# A two-helix binder on a recombinase: reading the interface side chain by side chain

The surface at issue is a compact patch on a recombinase, one of the enzymes that cut and rejoin DNA. A pair of strands supplies a mix of greasy, aromatic and positively charged side chains, and a neighboring loop adds a sulfur-containing, a rigid and a polar one. A small helical protein, the binder, lies across this patch. Structures and outcomes here are all computed, not measured, so experiments could disagree with them.

Target sequence: MPYYIKRKPKKKEKPFPLFDKAGVKIKKKPDLVAKLDKVFSRYIRLRDCMPNGYFRCISCGKIKPYEQADCGHFHSRRHMATRFDEDNAHAECKSCNRFSADHLIHYEKNLKSKIGQQRFDKLAWKAGQTKKWADFELIELTKYYKALGDKLSKEKGL

Starting binder sequence: QTPAEREIERLERELSRLADRYEEAYDNLLAVEEGAPDEEQVKQEFRDALHDFNQAARRLARALAQ

This is the structural model for those sequences.
Amino acid sequence: MPYYIKRKPKKKEKPFPLFDKAGVKIKKKPDLVAKLDKVFSRYIRLRDCMPNGYFRCISCGKIKPYEQADCGHFHSRRHMATRFDEDNAHAECKSCNRFSADHLIHYEKNLKSKIGQQRFDKLAWKAGQTKKWADFELIELTKYYKALGDKLSKEKGL
Amino acid sequence: QTPAEREIERLERELSRLADRYEEAYDNLLAVEEGAPDEEQVKQEFRDALHDFNQAARRLARALAQ
């Protein structure tokens, strides 16, 4: 069966007004991507944490306390199609994520082992696709990942 | 490589092994049925795995603080 997805031209958003007619400063439009980043990151860190409050870093393999976990992306966050893909995001210690020049070499090996070659290849294809996230998608995903993170936080006492 | 660095590496390897043991023991604990012949063995292994993990984690934390 064909899986062609018909795409419509994207509608340009109107500029966000800085002030209303009464001169009252209108607050900036919320950064919906940043809000989703936050709850998604928390969910990933909790998902990859063992019940005793430790995680195994996807890159270096070392066991570290939950407080040292970042949400490390294999395909960087600039690839919007995979930015919120759970196969593309895993707990990574701050040392590797922030300070290791070659952490992605180890990440790649361990990611293939964790999700398998087939899902790894599908992820690579997906990262090459263009994705424009609609506001309603970002809002719904934010609710979804916040709820998942809250549930895991309660279950794990983190 | 200093003796302190060698000790930290040794402790990290031990903690990694004990994390694997802990995760397996935890999975077994979740799967065991009440009244199964091995129920107490599974519970005892979980307690031992958690204890050994916690001890190794504390040793590593002390070594890193030096």

On the target, the loop residues are Met50, Pro51 and Asn52, and the strand residues are Tyr54, Arg56, Gly61, Lys62 and Ile63. Most of the binder's contacts come from its first helix. Glu12 lies against Lys62 and forms a salt bridge with it. Leu15 covers Ile63. Ser16 hydrogen-bonds to Arg56 through both its backbone and its side chain, and Asp20 pairs with the same arginine through a salt bridge. Ala19 sits against Met50 and Ile63, Tyr22 against Met50 and Asn52, Glu23 against Met50, and Tyr26 against Pro51. The second helix contributes Phe53, which touches Met50, Tyr54 and Ile63, and Ala57, which touches Tyr54.

Each step below changes the best design so far, called the reference, and asks whether the variant ranks higher or lower in predicted binding.

## Step 1: E12D and F53H

The first step pairs E12D on helix 1 with F53H on helix 2. The variant ranks far lower, and the starting design remains the reference.

In the reference, binder Glu12 holds target Lys62 by charge, while binder Phe53 rests on Met50, Tyr54 and Ile63. The model finds no reliable placement for the variant, so its new contacts cannot be read. Aspartate keeps the negative charge but is shorter, and histidine is more polar than phenylalanine. A likely reason is a poorer fit to a mostly greasy pocket, though the two replacements cannot be separated.

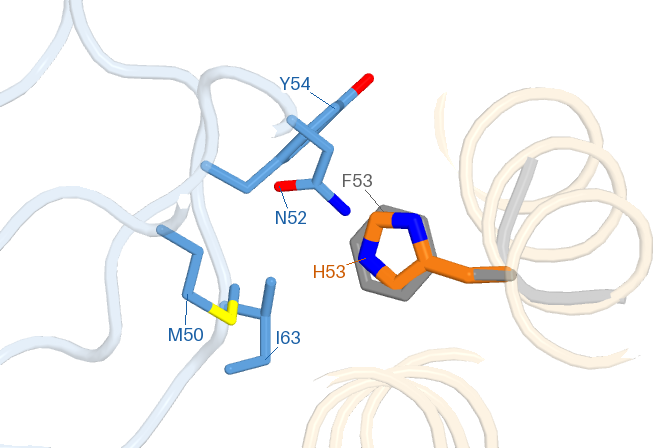
Close-up of F53H laid onto the earlier design's pose, with target residues Met50, Asn52, Tyr54 and Ile63; the old side chain is gray, the new one orange and the target's residues blue. Only one of the repeated predictions is pictured each time, with dashes for its possible hydrogen bonds; the text follows the consensus of the predictions, so the two can differ.

## Step 2: L15Y, A19Q and Y22M

Three helix 1 positions change together: L15Y, A19Q and Y22M. This variant ranks far lower than the reference, which stays as it was.

Before the change, Leu15 covers the target's Ile63, the small Ala19 sits between Met50 and Ile63, and Tyr22 reaches Met50 and Asn52. Afterward the predicted pose is too uncertain to say what touches what. Two of the new side chains are bulkier than those they replace, and glutamine also brings polarity next to greasy target residues. Crowding may therefore be part of the problem, but no single replacement can be blamed.

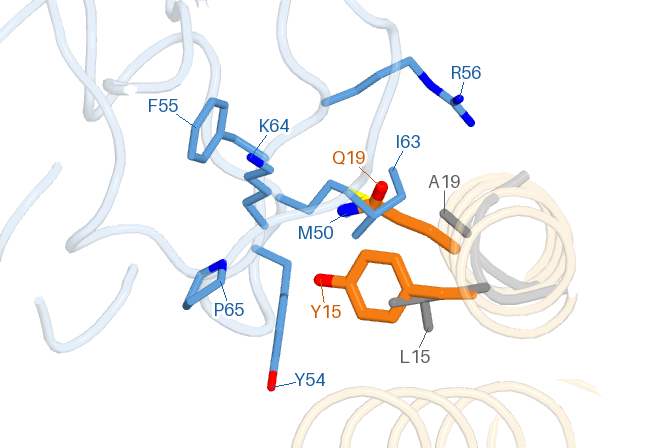
Close-up of A19Q and L15Y laid onto the earlier design's pose, with target residues Met50, Tyr54, Phe55, Arg56, Ile63, Lys64 and Pro65.

## Step 3: D20V, Y22H and Y26W

This step combines D20V, Y22H and Y26W, all on helix 1. It ranks far lower, and the reference does not change.

Asp20 is the binder's salt-bridge partner for target Arg56. Tyr22 lies on Met50 and Asn52, and Tyr26 covers Pro51. With the replacements in place, the model commits to no dependable pose. Valine has no charge to offer an arginine, so losing that pairing is a plausible contributor. The effects of histidine at 22 and tryptophan at 26 stay hidden behind it.

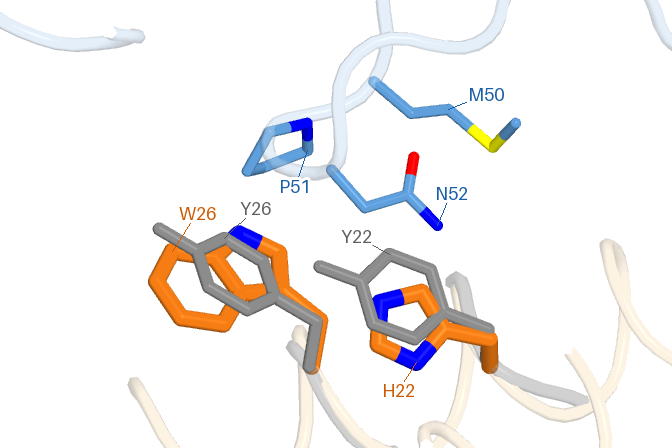
Close-up of Y22H and Y26W laid onto the earlier design's pose, with target residues Met50, Pro51 and Asn52.

## Step 4: A19G and F53Y

Here A19G on helix 1 joins F53Y on helix 2. The result ranks far lower than the reference, so neither replacement is kept.

Ala19 touches Met50 and Ile63 on the target, and Phe53 touches both of those plus Tyr54. No trustworthy arrangement emerges for the variant. Glycine removes the small greasy contact of alanine and tends to loosen helices, while tyrosine adds a polar hydroxyl where phenylalanine has none. Either change could hurt, and the pair does not show which matters more.

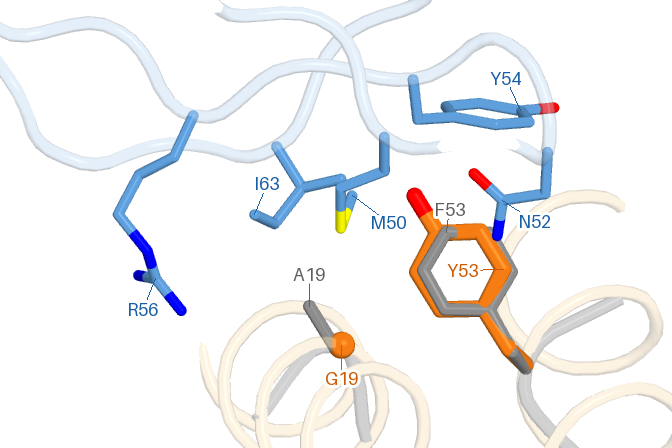
Close-up of F53Y and A19G laid onto the earlier design's pose, with target residues Met50, Asn52, Tyr54, Arg56 and Ile63.

## Step 5: D20Y, Y22L and A57M

The replacements are D20Y and Y22L on helix 1, with A57M on helix 2. Together they rank far lower, leaving the reference in place.

In the reference, Asp20 bridges to target Arg56, Tyr22 lies on Met50 and Asn52, and Ala57 makes a small contact with Tyr54. The variant's own contacts are unresolved, because its predicted placement is not reliable. Tyrosine at 20 cannot supply the negative charge that faces Arg56, which may account for some of the drop. The shares of leucine at 22 and the larger methionine at 57 are unknown.

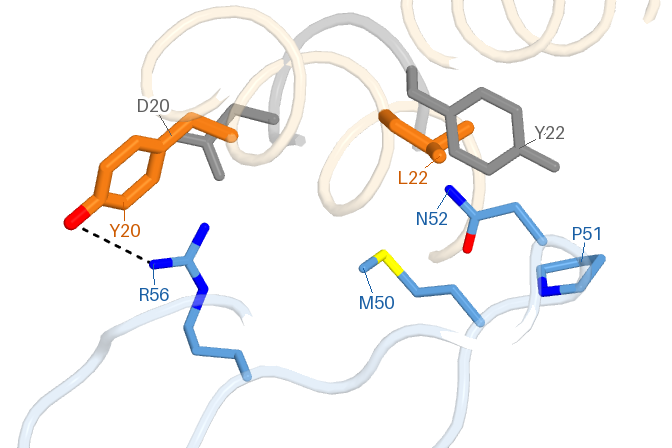
Close-up of Y22L and D20Y, with target residues Met50, Pro51, Asn52 and Arg56.

## Step 6: Y22E

A single replacement, Y22E, is tested on helix 1. It ranks far lower, and the reference keeps its tyrosine.

Because nothing else changes, this outcome belongs to position 22 alone. Tyr22 sits against the target's Met50 and Asn52, offering an aromatic ring along with a polar hydroxyl. Glutamate has no ring and carries a negative charge, a poor match for the greasy side of methionine. That is the probable reason, although the model gives no dependable pose in which to check it.

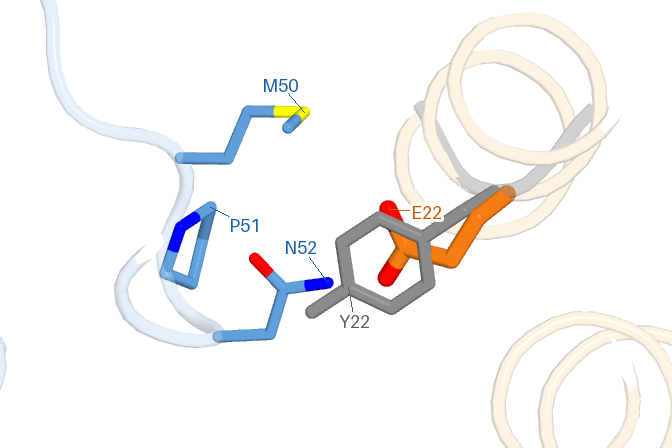
Close-up of Y22E laid onto the earlier design's pose, with target residues Met50, Pro51 and Asn52.

## Step 7: E23R, V42I and L64E

This step brings together E23R on helix 1 with V42I and L64E on helix 2. The variant ranks higher, so all three replacements carry forward into a new reference.

The contacts do not explain the gain. Glu23 touches Met50 in the old reference, whereas Arg23 has no lasting contact with the target. Positions 42 and 64 have none before or after. The benefit could come from any of the three or from their combination, and nothing here separates them.

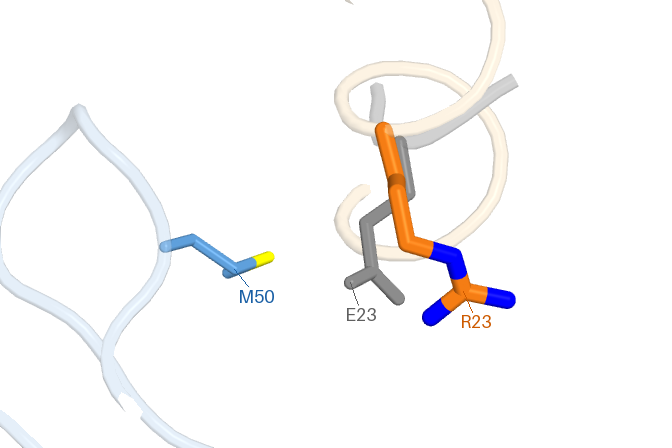
Close-up of E23R, with target residue Met50.

## Step 8: R23M

One residue changes: R23M, at the helix 1 position altered a step earlier. It ranks far higher and becomes the new reference.

Arg23 has no steady partner on the target, but Met23 lies against both Met50 and Pro51. An uncharged, flexible, greasy side chain suits that greasy pair, which probably explains the gain. As the only replacement, methionine takes the credit over arginine at this position.

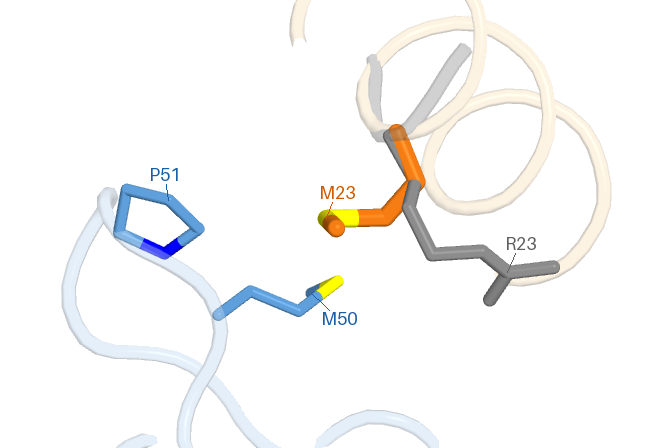
Close-up of R23M, with target residues Met50 and Pro51.

## Step 9: Y22T and M23Y

Two neighbors on helix 1 are replaced, Y22T and M23Y. The pair ranks far lower, and the reference retains Tyr22 and Met23.

In the reference, Tyr22 touches Met50 and Asn52 and its side chain hydrogen-bonds to the backbone of Asn52. Thr22 keeps only the Met50 contact. Tyr23 still touches Met50 and gains hydrogen bonds to the backbone of target Asp48 and Arg56, but it loses Pro51. Elsewhere, binder Tyr26 reaches Lys156, Phe46 reaches Pro51 and Leu50 reaches Asn52, while Glu12 loses its contact and salt bridge with Lys62. The loss of that charge pairing may outweigh the new contacts.

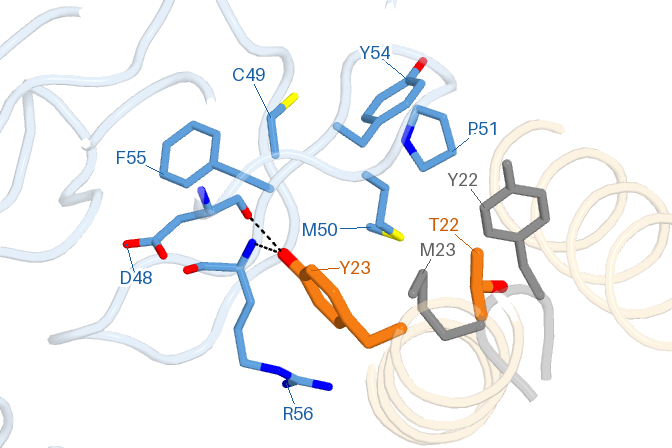
Close-up of M23Y and Y22T, with target residues Asp48, Cys49, Met50, Pro51, Tyr54, Phe55 and Arg56.

## Step 10: Y22L and F46Y

Y22L on helix 1 is combined with F46Y on helix 2. The variant ranks lower, though not by the widest margin, and the reference stands.

Leu22 still covers Met50 but gives up Asn52, including the hydrogen bond to its backbone. Tyr46 gains only a marginal touch on Pro51, where Phe46 had no steady contact. Binder residues Leu50 and Phe53 both move onto Asn52. Leucine has no polar group to replace tyrosine's hydrogen bond, a reasonable explanation for the loss, but F46Y may also contribute.

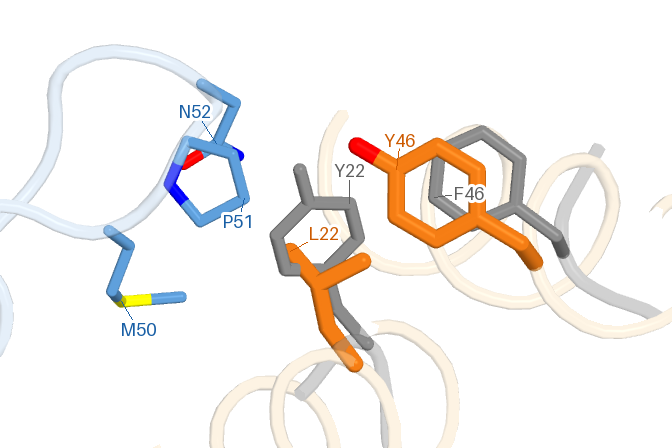
Close-up of Y22L and F46Y, with target residues Met50, Pro51 and Asn52.

## Step 11: L15K and F53W

This step tries L15K on helix 1 and F53W on helix 2. It ranks far lower, so the reference keeps Leu15 and Phe53.

Leu15 covers the target's Ile63, and Phe53 spans Met50, Tyr54 and Ile63. The variant has no settled pose to compare. Lysine puts a positive charge beside a greasy isoleucine, with the positively charged Lys62 next in sequence, so a charge mismatch is a fair suspicion. Tryptophan is aromatic but larger than phenylalanine, and its separate effect is not known.

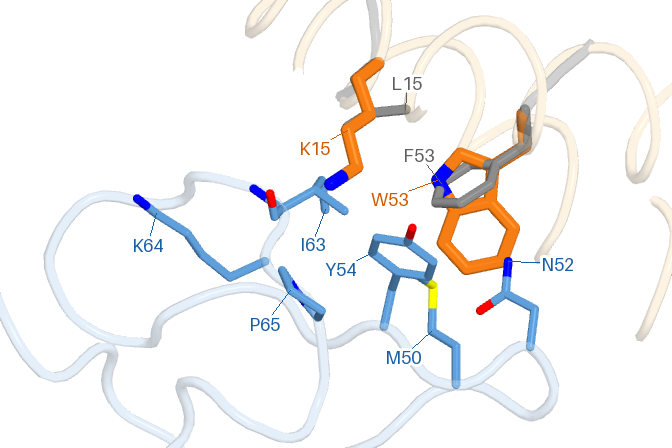
Close-up of F53W and L15K laid onto the earlier design's pose, with target residues Met50, Asn52, Tyr54, Ile63, Lys64 and Pro65.

## Step 12: Y22L, D38N and A63R

The replacements are Y22L on helix 1, D38N in the loop between helices, and A63R on helix 2. The combination ranks far lower, and none of it is retained.

Tyr22 has firm contact with Met50 and Asn52, plus its hydrogen bond to the Asn52 backbone. Leu22 only grazes the two residues. Binder Leu50 and Phe53 gain contact with Asn52, while positions 38 and 63 stay clear of the target throughout. The weakened hold at position 22 may explain part of the fall, but the contacts say nothing about the other two replacements.

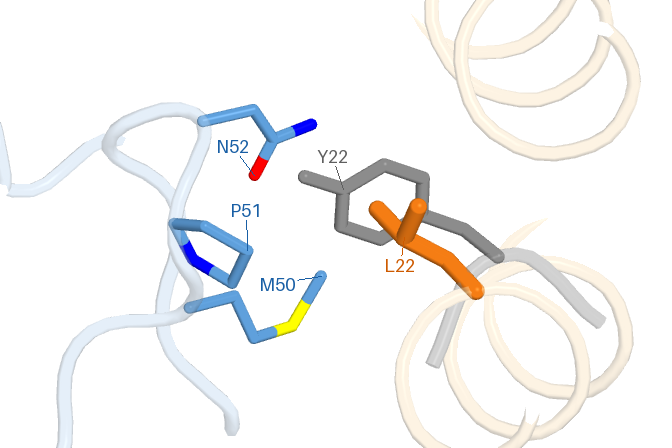
Close-up of Y22L, with target residues Met50, Pro51 and Asn52.

## Step 13: E12M

E12M is the only replacement, near the start of the helix 1 contact face. It ranks far lower, and Glu12 stays in the reference.

Met12 still lies against target Lys62, but the salt bridge is gone. Methionine can cover the lysine's carbon chain yet has no negative charge to answer its positive one. With nothing else altered, the loss of that charge pairing is the likeliest cause.

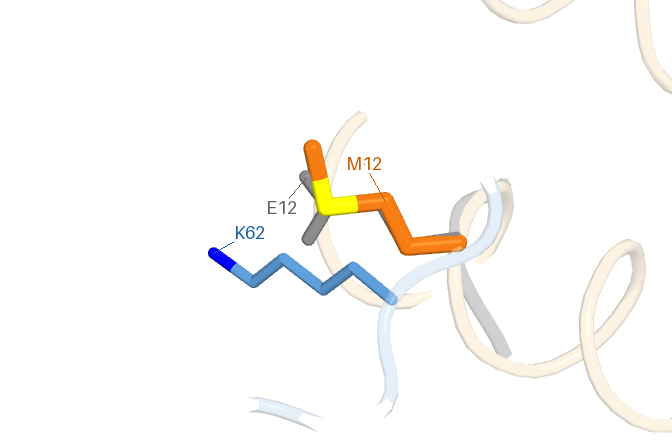
Close-up of E12M, with target residue Lys62.

## Step 14: E24A and F46H

E24A on helix 1 is paired with F46H on helix 2. This variant ranks higher, and both replacements enter the reference.

Neither position has a steady contact with the target, before or after. The direct contacts at these sites therefore give no reason for the improvement, and the two replacements cannot be credited separately.

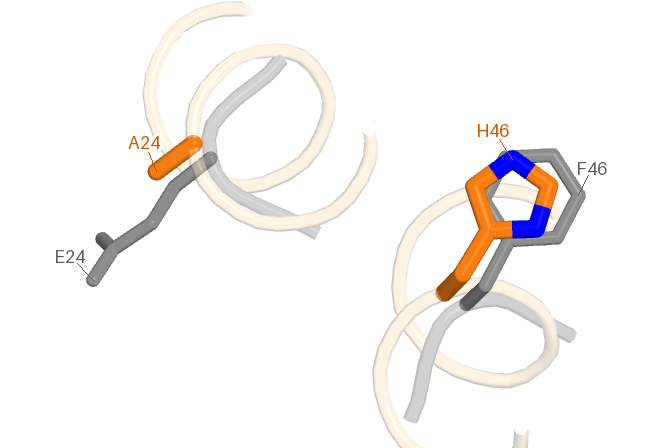
Close-up of E24A and F46H, with no target residue close enough to be drawn.

## Step 15: E12R, D20F and F53L

Three contact residues change at once: E12R and D20F on helix 1, and F53L on helix 2. The variant ranks far lower, and the reference is unchanged.

Glu12 and Asp20 pair with target Lys62 and Arg56, and Phe53 now touches Asn52 as well as Met50, Tyr54 and Ile63. The variant's placement is too uncertain to read. Arginine would set positive against positive at Lys62, and phenylalanine offers Arg56 no negative charge, so poorer electrostatics are a sensible inference. Leucine's part, with its aromatic ring gone, remains unresolved.

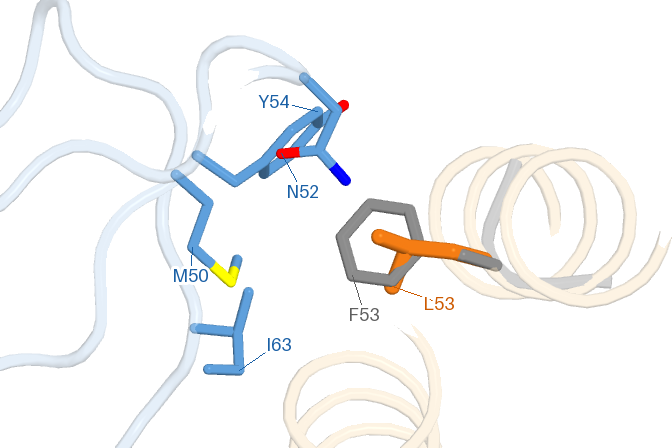
Close-up of F53L laid onto the earlier design's pose, with target residues Met50, Asn52, Tyr54 and Ile63.

## Step 16: A19L, M23Y and Y26V

The replacements A19L, M23Y and Y26V all fall on helix 1. Together they rank far lower, and the reference holds.

Ala19 touches Met50 and Ile63, Met23 covers Met50 and Pro51, and Tyr26 lies on Pro51. No dependable pose is predicted for the variant. Leucine is larger than alanine, while valine is smaller than tyrosine and lacks its ring, so a disturbed fit around the loop is possible. The three effects cannot be told apart.

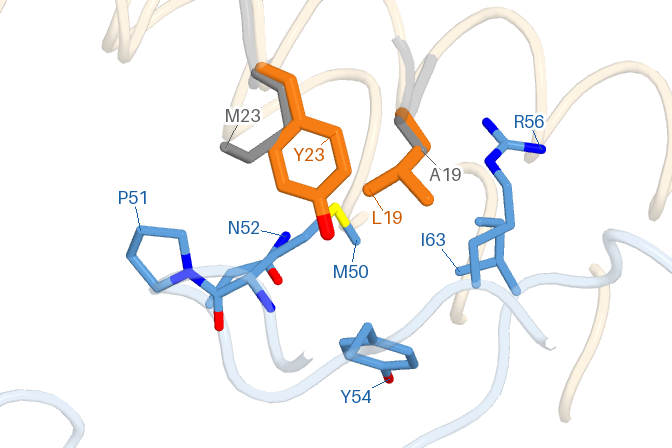
Close-up of M23Y and A19L laid onto the earlier design's pose, with target residues Met50, Pro51, Asn52, Tyr54, Arg56 and Ile63.

## The best design

The best design is the reference from step 14, which ranks far higher than the starting one. It carries E23M, E24A, V42I, F46H and L64E, and its predicted interface is confident. Most of the original contacts remain. Met23 adds cover on Met50 and Pro51, Phe53 also reaches Asn52, and Tyr22 now rests mainly on Asn52.

Final binder sequence: QTPAEREIERLERELSRLADRYMAAYDNLLAVEEGAPDEEQIKQEHRDALHDFNQAARRLARAEAQ

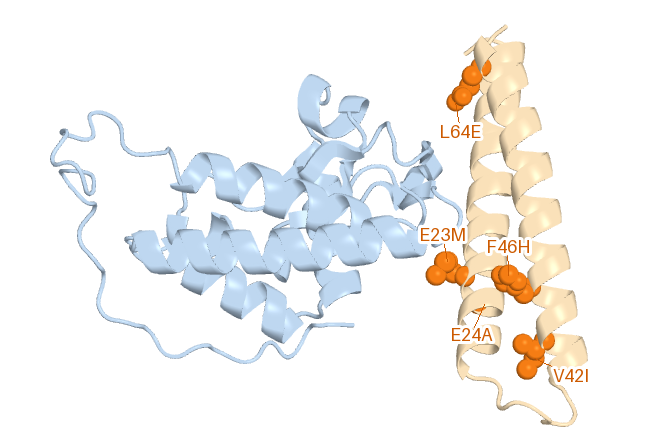
The whole final complex, with the target in pale blue, the binder in pale orange, and the side chains that differ from the start shown as orange spheres.

## What this target wants from a binder

The predictions favor a binder that answers the target's positive charges and covers its greasy loop. The clearest lessons come from replacements made alone. Position 12 wants a negative charge for Lys62, since methionine keeps the contact but ranks far lower. Position 23 favors methionine over arginine against Met50 and Pro51. Position 22 favors tyrosine over glutamate beside Met50 and Asn52. Methionine, histidine, leucine and threonine at 22 also appear only in variants that rank lower, but always with other changes.

The remaining lessons are more tentative. Aspartate at 20 looks well matched to Arg56, and every variant with an uncharged residue there ranks far lower. Phenylalanine at 53 and leucine at 15 suit the greasy ground around Ile63, and alanine at 19 fits where smaller, larger and polar substitutes all appear in losing combinations. Tyrosine at 26 and alanine at 57 are also best left alone for now. Ser16, never varied, keeps its hydrogen bonds to Arg56.

What to avoid, on this evidence, is giving up the acids that face Lys62 and Arg56, or placing charge against the greasy patch. Positions away from the contact face deserve attention too: changes at 24, 42, 46 and 64 are part of variants that rank higher, even though the contacts do not reveal why.